Nanobody mutations against a clostridial DUF4351 domain-containing protein

The target was a DUF4351 domain-containing protein from Clostridia, and the sequence used may represent just one domain of it.

Target: MFAIGYKEGKQQGQELVAKTILALKEKMFNGDVPKIMDMMNIPQADRTFYLEEINKLEEKQDKQHKRRQ

The site combined helical surface with a short loop, N30 to D32. It offered a hydrophobic patch (V33, P34, L51), a polar N55 and an acidic stretch (E52, E58, E59, D62), with lysines such as K25 and K66 nearby. The binder was a nanobody that met this surface mostly through CDR3, and its residues are numbered sequentially rather than by an antibody scheme.

Starting nanobody: QVQLVESGGGLVQAGGSLRLSCAASGRGFSFLSVGWFRQAPGKEREFVAAINWNGGSTYYADSVKGRFTISRDNAKNTVYLQMNSLKPEDTAVYYCAAFYGSIRRRFTERPDYWGQGTQVTVSS

In silico complex, binder last:
Amino acid sequence: MFAIGYKEGKQQGQELVAKTILALKEKMFNGDVPKIMDMMNIPQADRTFYLEEINKLEEKQDKQHKRRQ
Amino acid sequence: QVQLVESGGGLVQAGGSLRLSCAASGRGFSFLSVGWFRQAPGKEREFVAAINWNGGSTYYADSVKGRFTISRDNAKNTVYLQMNSLKPEDTAVYYCAAFYGSIRRRFTERPDYWGQGTQVTVSS
Repeated sequence: MFAIGYKEGKQQGQELVAKTILALKEKMFNGDVPKIMDMMNIPQADRTFYLEEINKLEEKQDKQHKRRQ
Repeated sequence: QVQLVESGGGLVQAGGSLRLSCAASGRGFSFLSVGWFRQAPGKEREFVAAINWNGGSTYYADSVKGRFTISRDNAKNTVYLQMNSLKPEDTAVYYCAAFYGSIRRRFTERPDYWGQGTQVTVSS
């Protein structure tokens, strides 16, 4: 059994996937999140979760940008 | 990529009704949150109404509460704005706007996609 607990390892993997989707959304594919998820083979059951995670990340980026202004 | 096309605008007498449609093209409409903004000449664009991607939450500007109703039809990839009890101050170009995901503060500030707009004119 790895030193990282199953719950902690799953959360770390989820965060990486969400950040990858967001990076692709911002740099490529004209913001077509469903297409990005198709290309990454994201299971349909997980897509609502990742959609919410990238929205949270975008809000954090917007707050950071606003504070720098 | 998403394209949004508004329709249903026109000239109507005060007290009348109109229904605006926002047809979305592209993938994943069932994950798309959609709203309406409006802009009168010489004024800033303002939020009117929005509906969450899952249809579970609706939001309205105070100036339209009780008079306007937003709804969605995922089979037709379309969001509707039913506007009742129209007033001359509702005169504006109405824009459909959207982004993937749940409605948050970001949506009212910076939607990802915008339509071309449809004119609504309410005569007294």

All structures and changes in binding described here were computed, and none was measured. Each mutant was made from, and compared with, the best design so far, called the working design.

The first mutant was F99R, in CDR3, where the phenylalanine had packed against target N55. Predicted binding was essentially unchanged, and the mutation was not kept. R99 formed a salt bridge with target E58 but lay near the like charge of K25. The binder shifted, adding contacts from F31, W53 and Y100 while losing the bonds from S102 and R104 to target E52 and from D112 to target K25. Gains and losses probably cancelled.

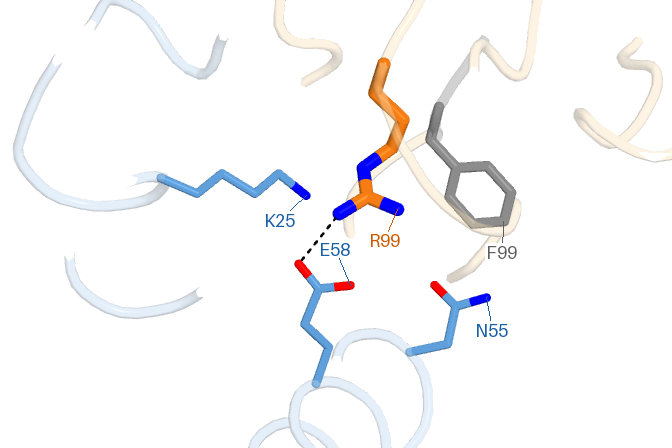
F99R beside target K25, N55 and E58, with the old side chain gray, the new one orange and target residues blue. In every panel, a dashed line is a polar contact in that particular model; the discussion ignores those that don't recur across predictions.

Y100N/S102T/R105Y altered CDR3. Y100 had packed on target V33 and P34, with a backbone hydrogen bond to N55. S102 had hydrogen-bonded to target E52 and N55, and R105 had sat near the like charge of K63. Predicted binding was reduced. No reliable pose emerged, though losing the tyrosine's packing may have outweighed any relief of repulsion.

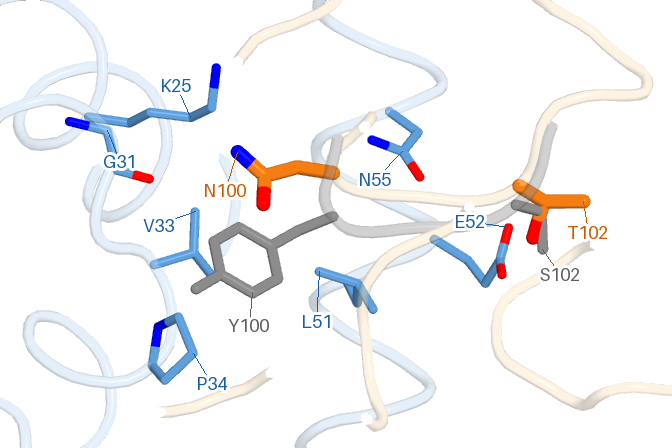
Y100N and S102T on the earlier pose, near target V33, P34, E52 and N55.

R106H replaced a CDR3 arginine that packed on target E58 and E59 and formed salt bridges with E58 and D62. It was expected to reduce affinity. The binder could not be placed with confidence, plausibly because histidine, shorter and mostly neutral, suits an acidic stretch less well.

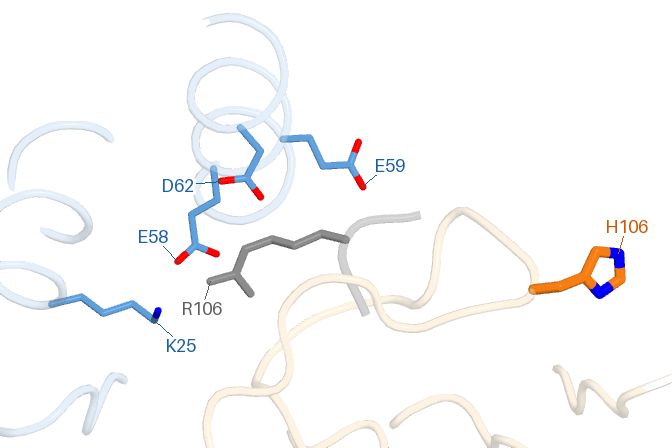
R106H on the earlier pose, facing target E58, E59 and D62.

F31W/W53S/Y100M changed an aromatic residue in each CDR. F31 had rested on target L51, W53 on T48, and Y100 on V33 and P34. Predicted binding fell, and the pose became uncertain. Hydrophobic packing may have been disturbed, but no one mutation could be blamed.

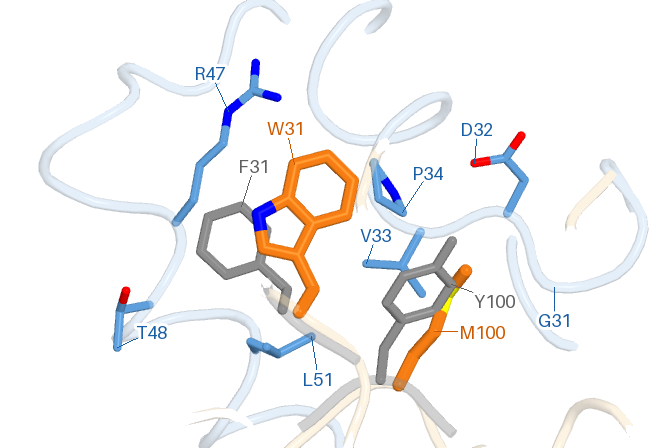
Y100M and F31W on the earlier pose, around target V33, P34, T48 and L51.

Y100D changed only the tyrosine lying on target V33 and P34. This mutant had reduced predicted binding and no dependable pose. Aspartate would put a small, charged group against a nonpolar surface, probably sacrificing packing and paying to shed water.

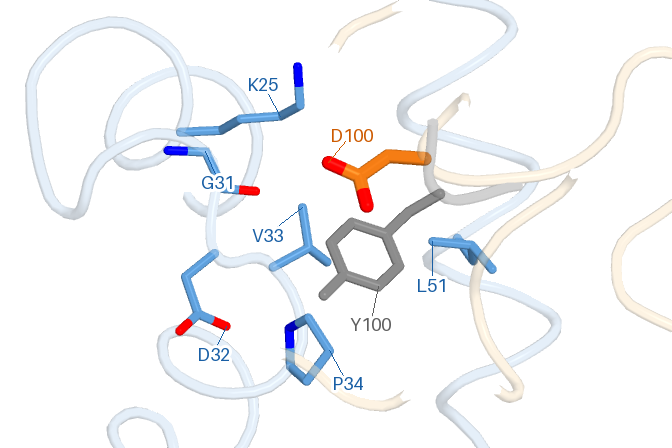
Y100D on the earlier pose, beside target D32, V33, P34 and L51.

Y100R/R106W/Y113M combined changes to the tyrosine on target V33 and P34, the arginine paired with E58 and D62, and CDR3 Y113, which hydrogen-bonded to the target backbone at N30 and G31. The combination was expected to reduce affinity. Its contacts were unresolved, but it removed an aromatic ring, a well-placed charge and a hydroxyl, any of which could have mattered.

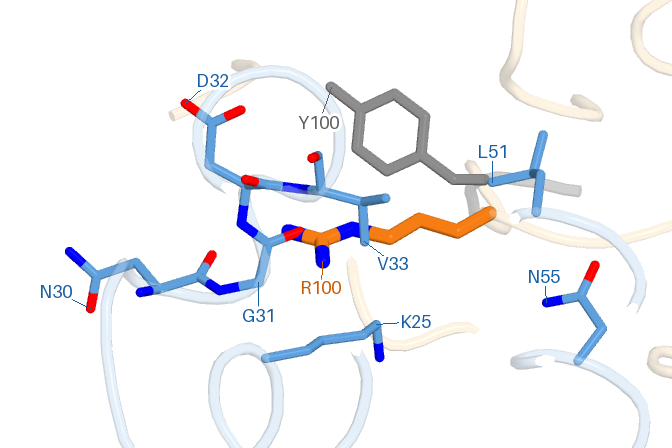
Y100R on the earlier pose, among target K25, D32, V33 and L51.

W53Q exchanged the CDR2 tryptophan that packed on target T48. Predicted binding stayed about level, and the working design was retained. The large ring may have contributed little in the starting arrangement, although the lack of a trustworthy pose left this in doubt.

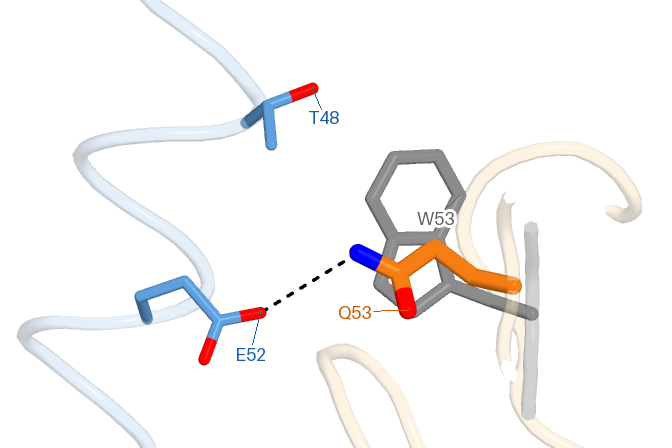
W53Q near target T48 and E52.

Y100S put a small polar residue in place of the ring on target V33 and P34. Predicted binding was reduced, with no settled pose. Serine retains a hydroxyl but has little reach or nonpolar surface, so a hydroxyl alone was apparently insufficient.

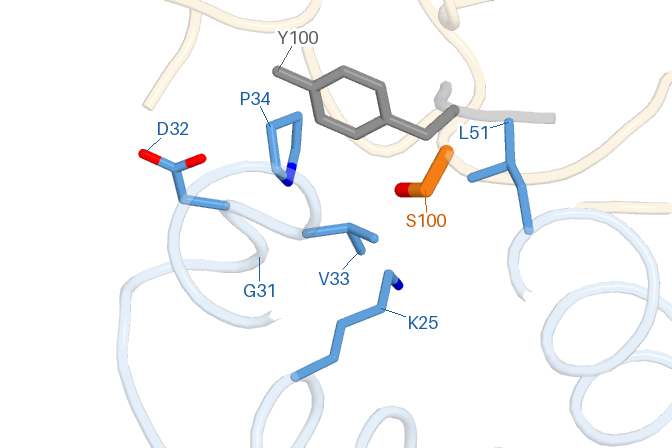
Y100S on the earlier pose, opposite target V33, P34 and L51.

R27Y/R106Y/D112E involved charged residues throughout. R27, in CDR1, had paired with target D38, and R106 with E58 and D62. D112, in CDR3, had paired with target K25 while lying close to the like-charged E58. The mutant was expected to reduce affinity and gave no reliable pose. Loss of R106 could have sufficed, judging from R106H, so little was learned about the other positions.

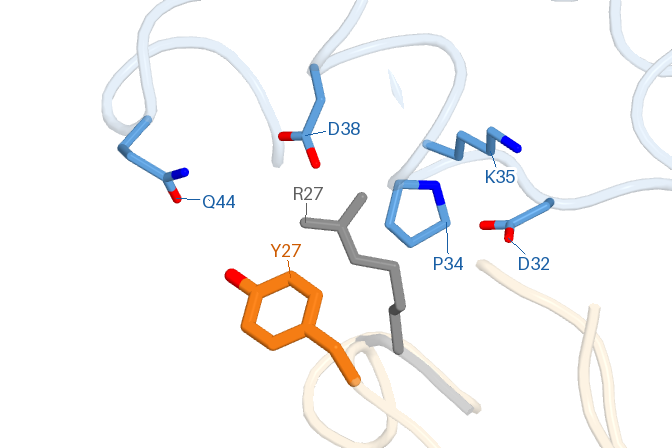
R27Y on the earlier pose, near target P34, K35 and D38.

G101I added a branched side chain to a CDR3 glycine that only grazed target L51 and N55. Predicted binding dropped, and the binder's placement was uncertain. There may have been no room for isoleucine against the helix, or the loop may have needed glycine's flexibility.

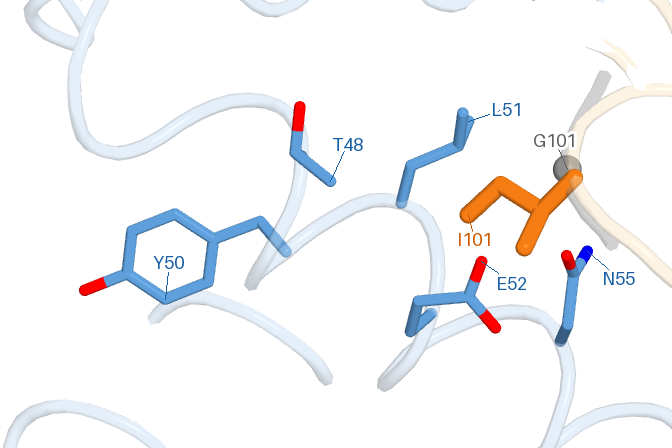
G101I on the earlier pose, beside target L51, E52 and N55.

R106V substituted the arginine that reached target E58, E59 and D62. Predicted binding was reduced, without a convincing pose. Valine is short and uncharged, so this result, like R106H, suggested that the position depended on length, positive charge or both.

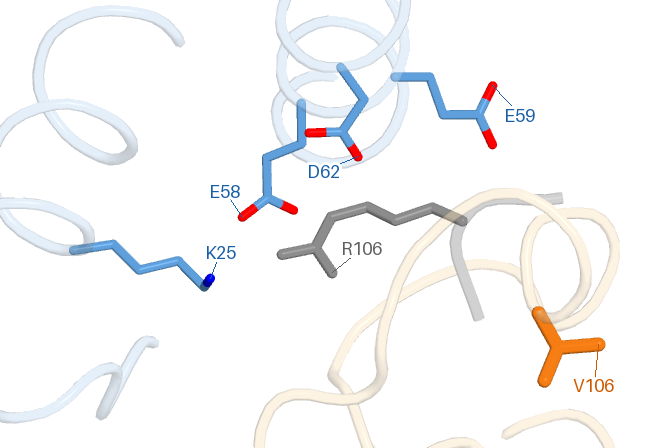
R106V on the earlier pose, facing target E58, E59 and D62.

G28S/S102I/E109I changed a CDR1 glycine that brushed target P34, the serine bonded to E52 and N55, and a CDR3 glutamate paired with K66. These mutations together were expected to reduce affinity. No pose could be trusted, but isoleucine side chains can make neither the hydrogen bond to E52 nor the salt bridge to K66, which may explain the loss.

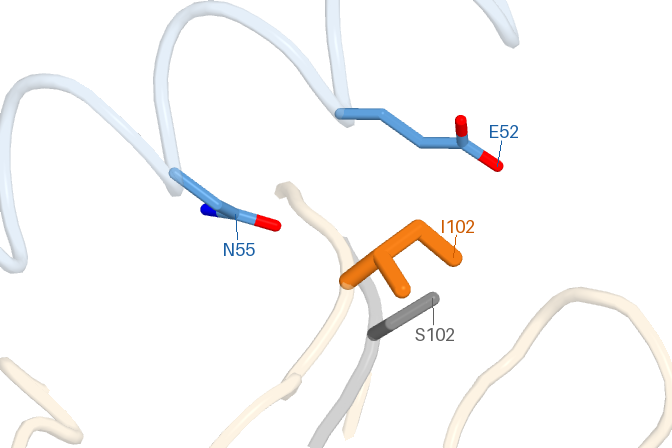
S102I near target E52 and N55.

R27Y/Y100N/R106K replaced the binder's partners for target D38, for V33 and P34, and for E58 and D62, respectively. Predicted binding was reduced, and the pose was unresolved. Lysine preserved the charge at position 106, but with Y100 also gone, whether it could stand in for arginine remained unknown.

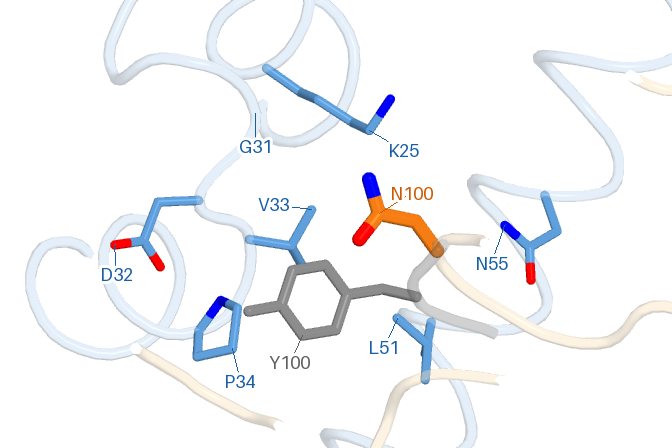
Y100N on the earlier pose, near target V33, P34, L51 and N55.

R27M/G101D/R104Y altered the arginine paired with target D38, the glycine beside L51 and N55, and CDR3 R104, which formed salt bridges with E52 and E59 and packed on K56 and E59. Predicted binding declined, with no credible pose. Removing positive charge and adding negative charge near an acidic helix was a likely cause, as was crowding at position 101.

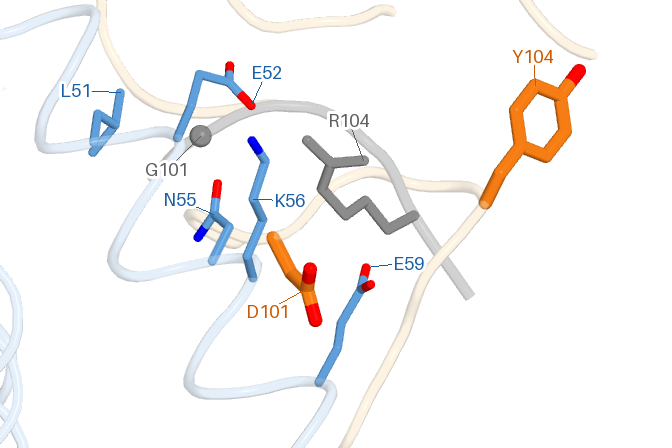
R104Y and G101D on the earlier pose, along target E52, N55, K56 and E59.

Y100L tested an aliphatic side chain where tyrosine had met target V33 and P34. It was expected to reduce affinity, and no firm pose was found. Hydrophobicity alone thus seemed inadequate. The broad, flat ring probably mattered, since aromatic rings pack well against proline.

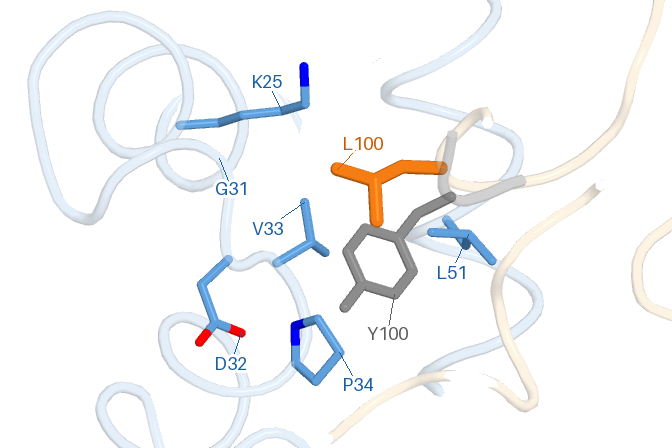
Y100L on the earlier pose, beside target V33, P34 and L51.

R27F/G101M/R104S changed the arginine facing target D38, the glycine near L51 and N55, and the arginine bridging E52 and E59. Predicted binding was reduced and the pose indeterminate. Added bulk at position 101 could have been responsible, as with G101I, though the lost salt bridges could also have contributed.

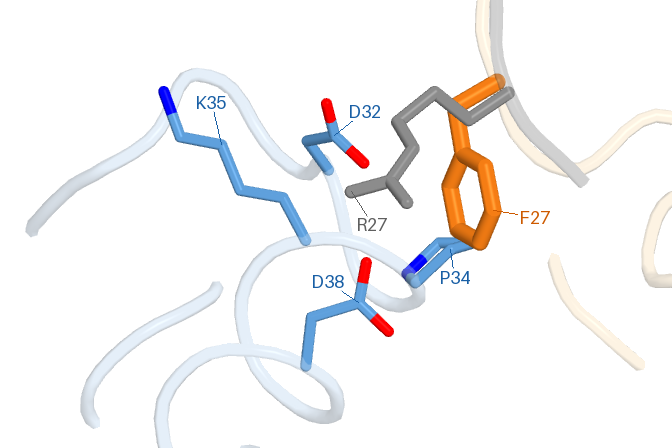
R27F on the earlier pose, near target P34, K35 and D38.

F99R/T108I/D112S lay wholly in CDR3. F99 had packed on target N55, T108 had no consistent target contact, and D112 had paired with K25 while sitting near E58. Predicted binding was greatly improved, and this mutant became the working design. R99 again paired with target E58 and lay near K25, S112 lightly touched N30, and I108 made no lasting contact. The binder shifted, bringing F31 onto target R47 and T48 and W53 onto L51, while S102 and R104 lost their bonds to E52 and Y113 its bond to G31. Since F99R alone had been neutral, the gain appeared to need one or both of the other mutations. Removing the aspartate may have eased repulsion from E58, but that was not tested separately.

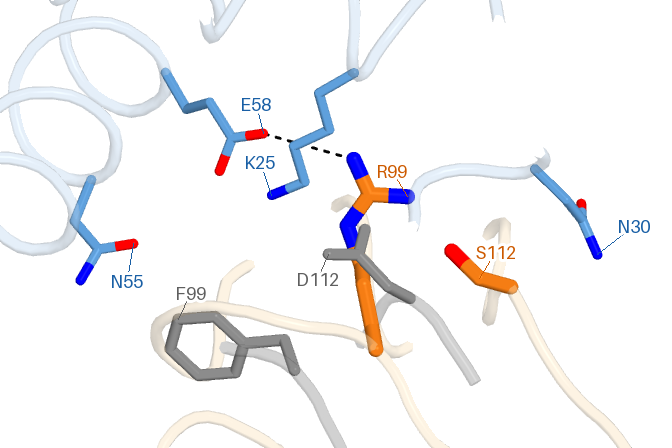
F99R and D112S with target K25, N30, N55 and E58.

R27L was made in this new background, where R27 packed on target P34 and formed a salt bridge with D38. The mutation was expected to enhance affinity and was carried forward. L27 packed on target P34, R47 and L51, and the binder moved again. F31 gained contacts with target E52 and N55 but left R47, W53 traded L51 for N55, and framework Q1 lost its backbone bond to D32. Fitting leucine into the hydrophobic patch was probably worth more than the salt bridge. Earlier replacements of R27 had all come with other mutations, so they did not show whether leucine was special.

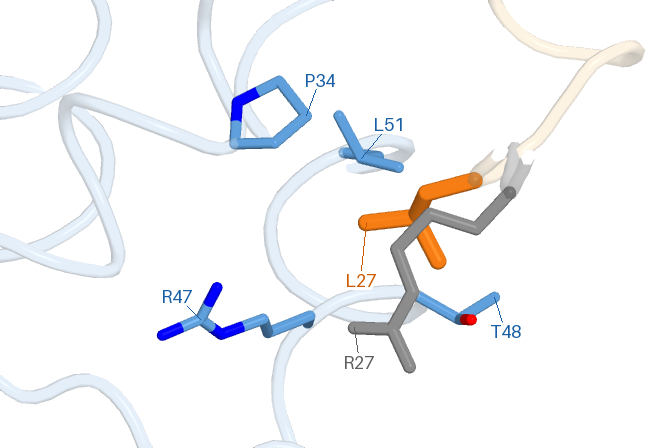
R27L with the old binder laid onto the new pose, beside target P34, R47, T48 and L51.

The best design overall was R27L/F99R/T108I/D112S. Its predicted binding was greatly improved over the start, although the modelled interface was only moderately confident.

Final nanobody: QVQLVESGGGLVQAGGSLRLSCAASGLGFSFLSVGWFRQAPGKEREFVAAINWNGGSTYYADSVKGRFTISRDNAKNTVYLQMNSLKPEDTAVYYCAARYGSIRRRFIERPSYWGQGTQVTVSS

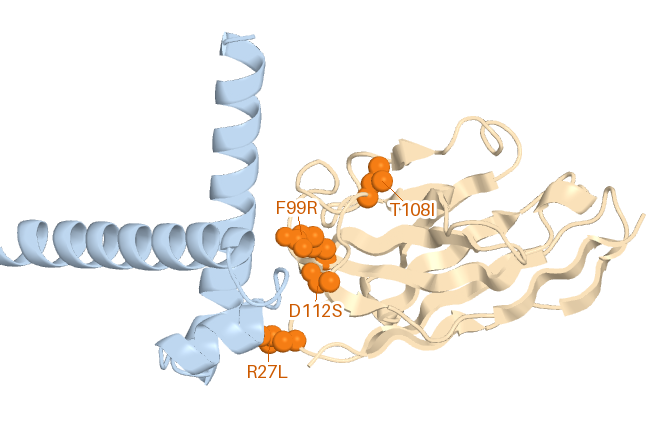
The final complex, with the target pale blue, the binder pale orange and the mutated side chains as orange spheres.

The predictions favored covering the target's hydrophobic patch with an aromatic Y100 on V33, P34 and L51, a nonpolar L27 on P34, R47 and L51, and F31 on T48, L51 and E52. A small G101 suited the helix, where its backbone bonded to target N55. In the final model, W53 and N54 hydrogen-bonded to target E59, while a neutral S112 and Y113 engaged the loop at N30 and D32.

Long, positive side chains were favored at position 106 and, alongside T108I/D112S, at 99. Both arginines ended up paired with target E26, so their exact partners depended on the pose, and like charges persisted between R99 and target K25 and between R104 and target K66. The predictions argued against non-aromatic residues at 100, bulk at 101, uncharged residues at 106 and, more tentatively, an acidic residue at 112.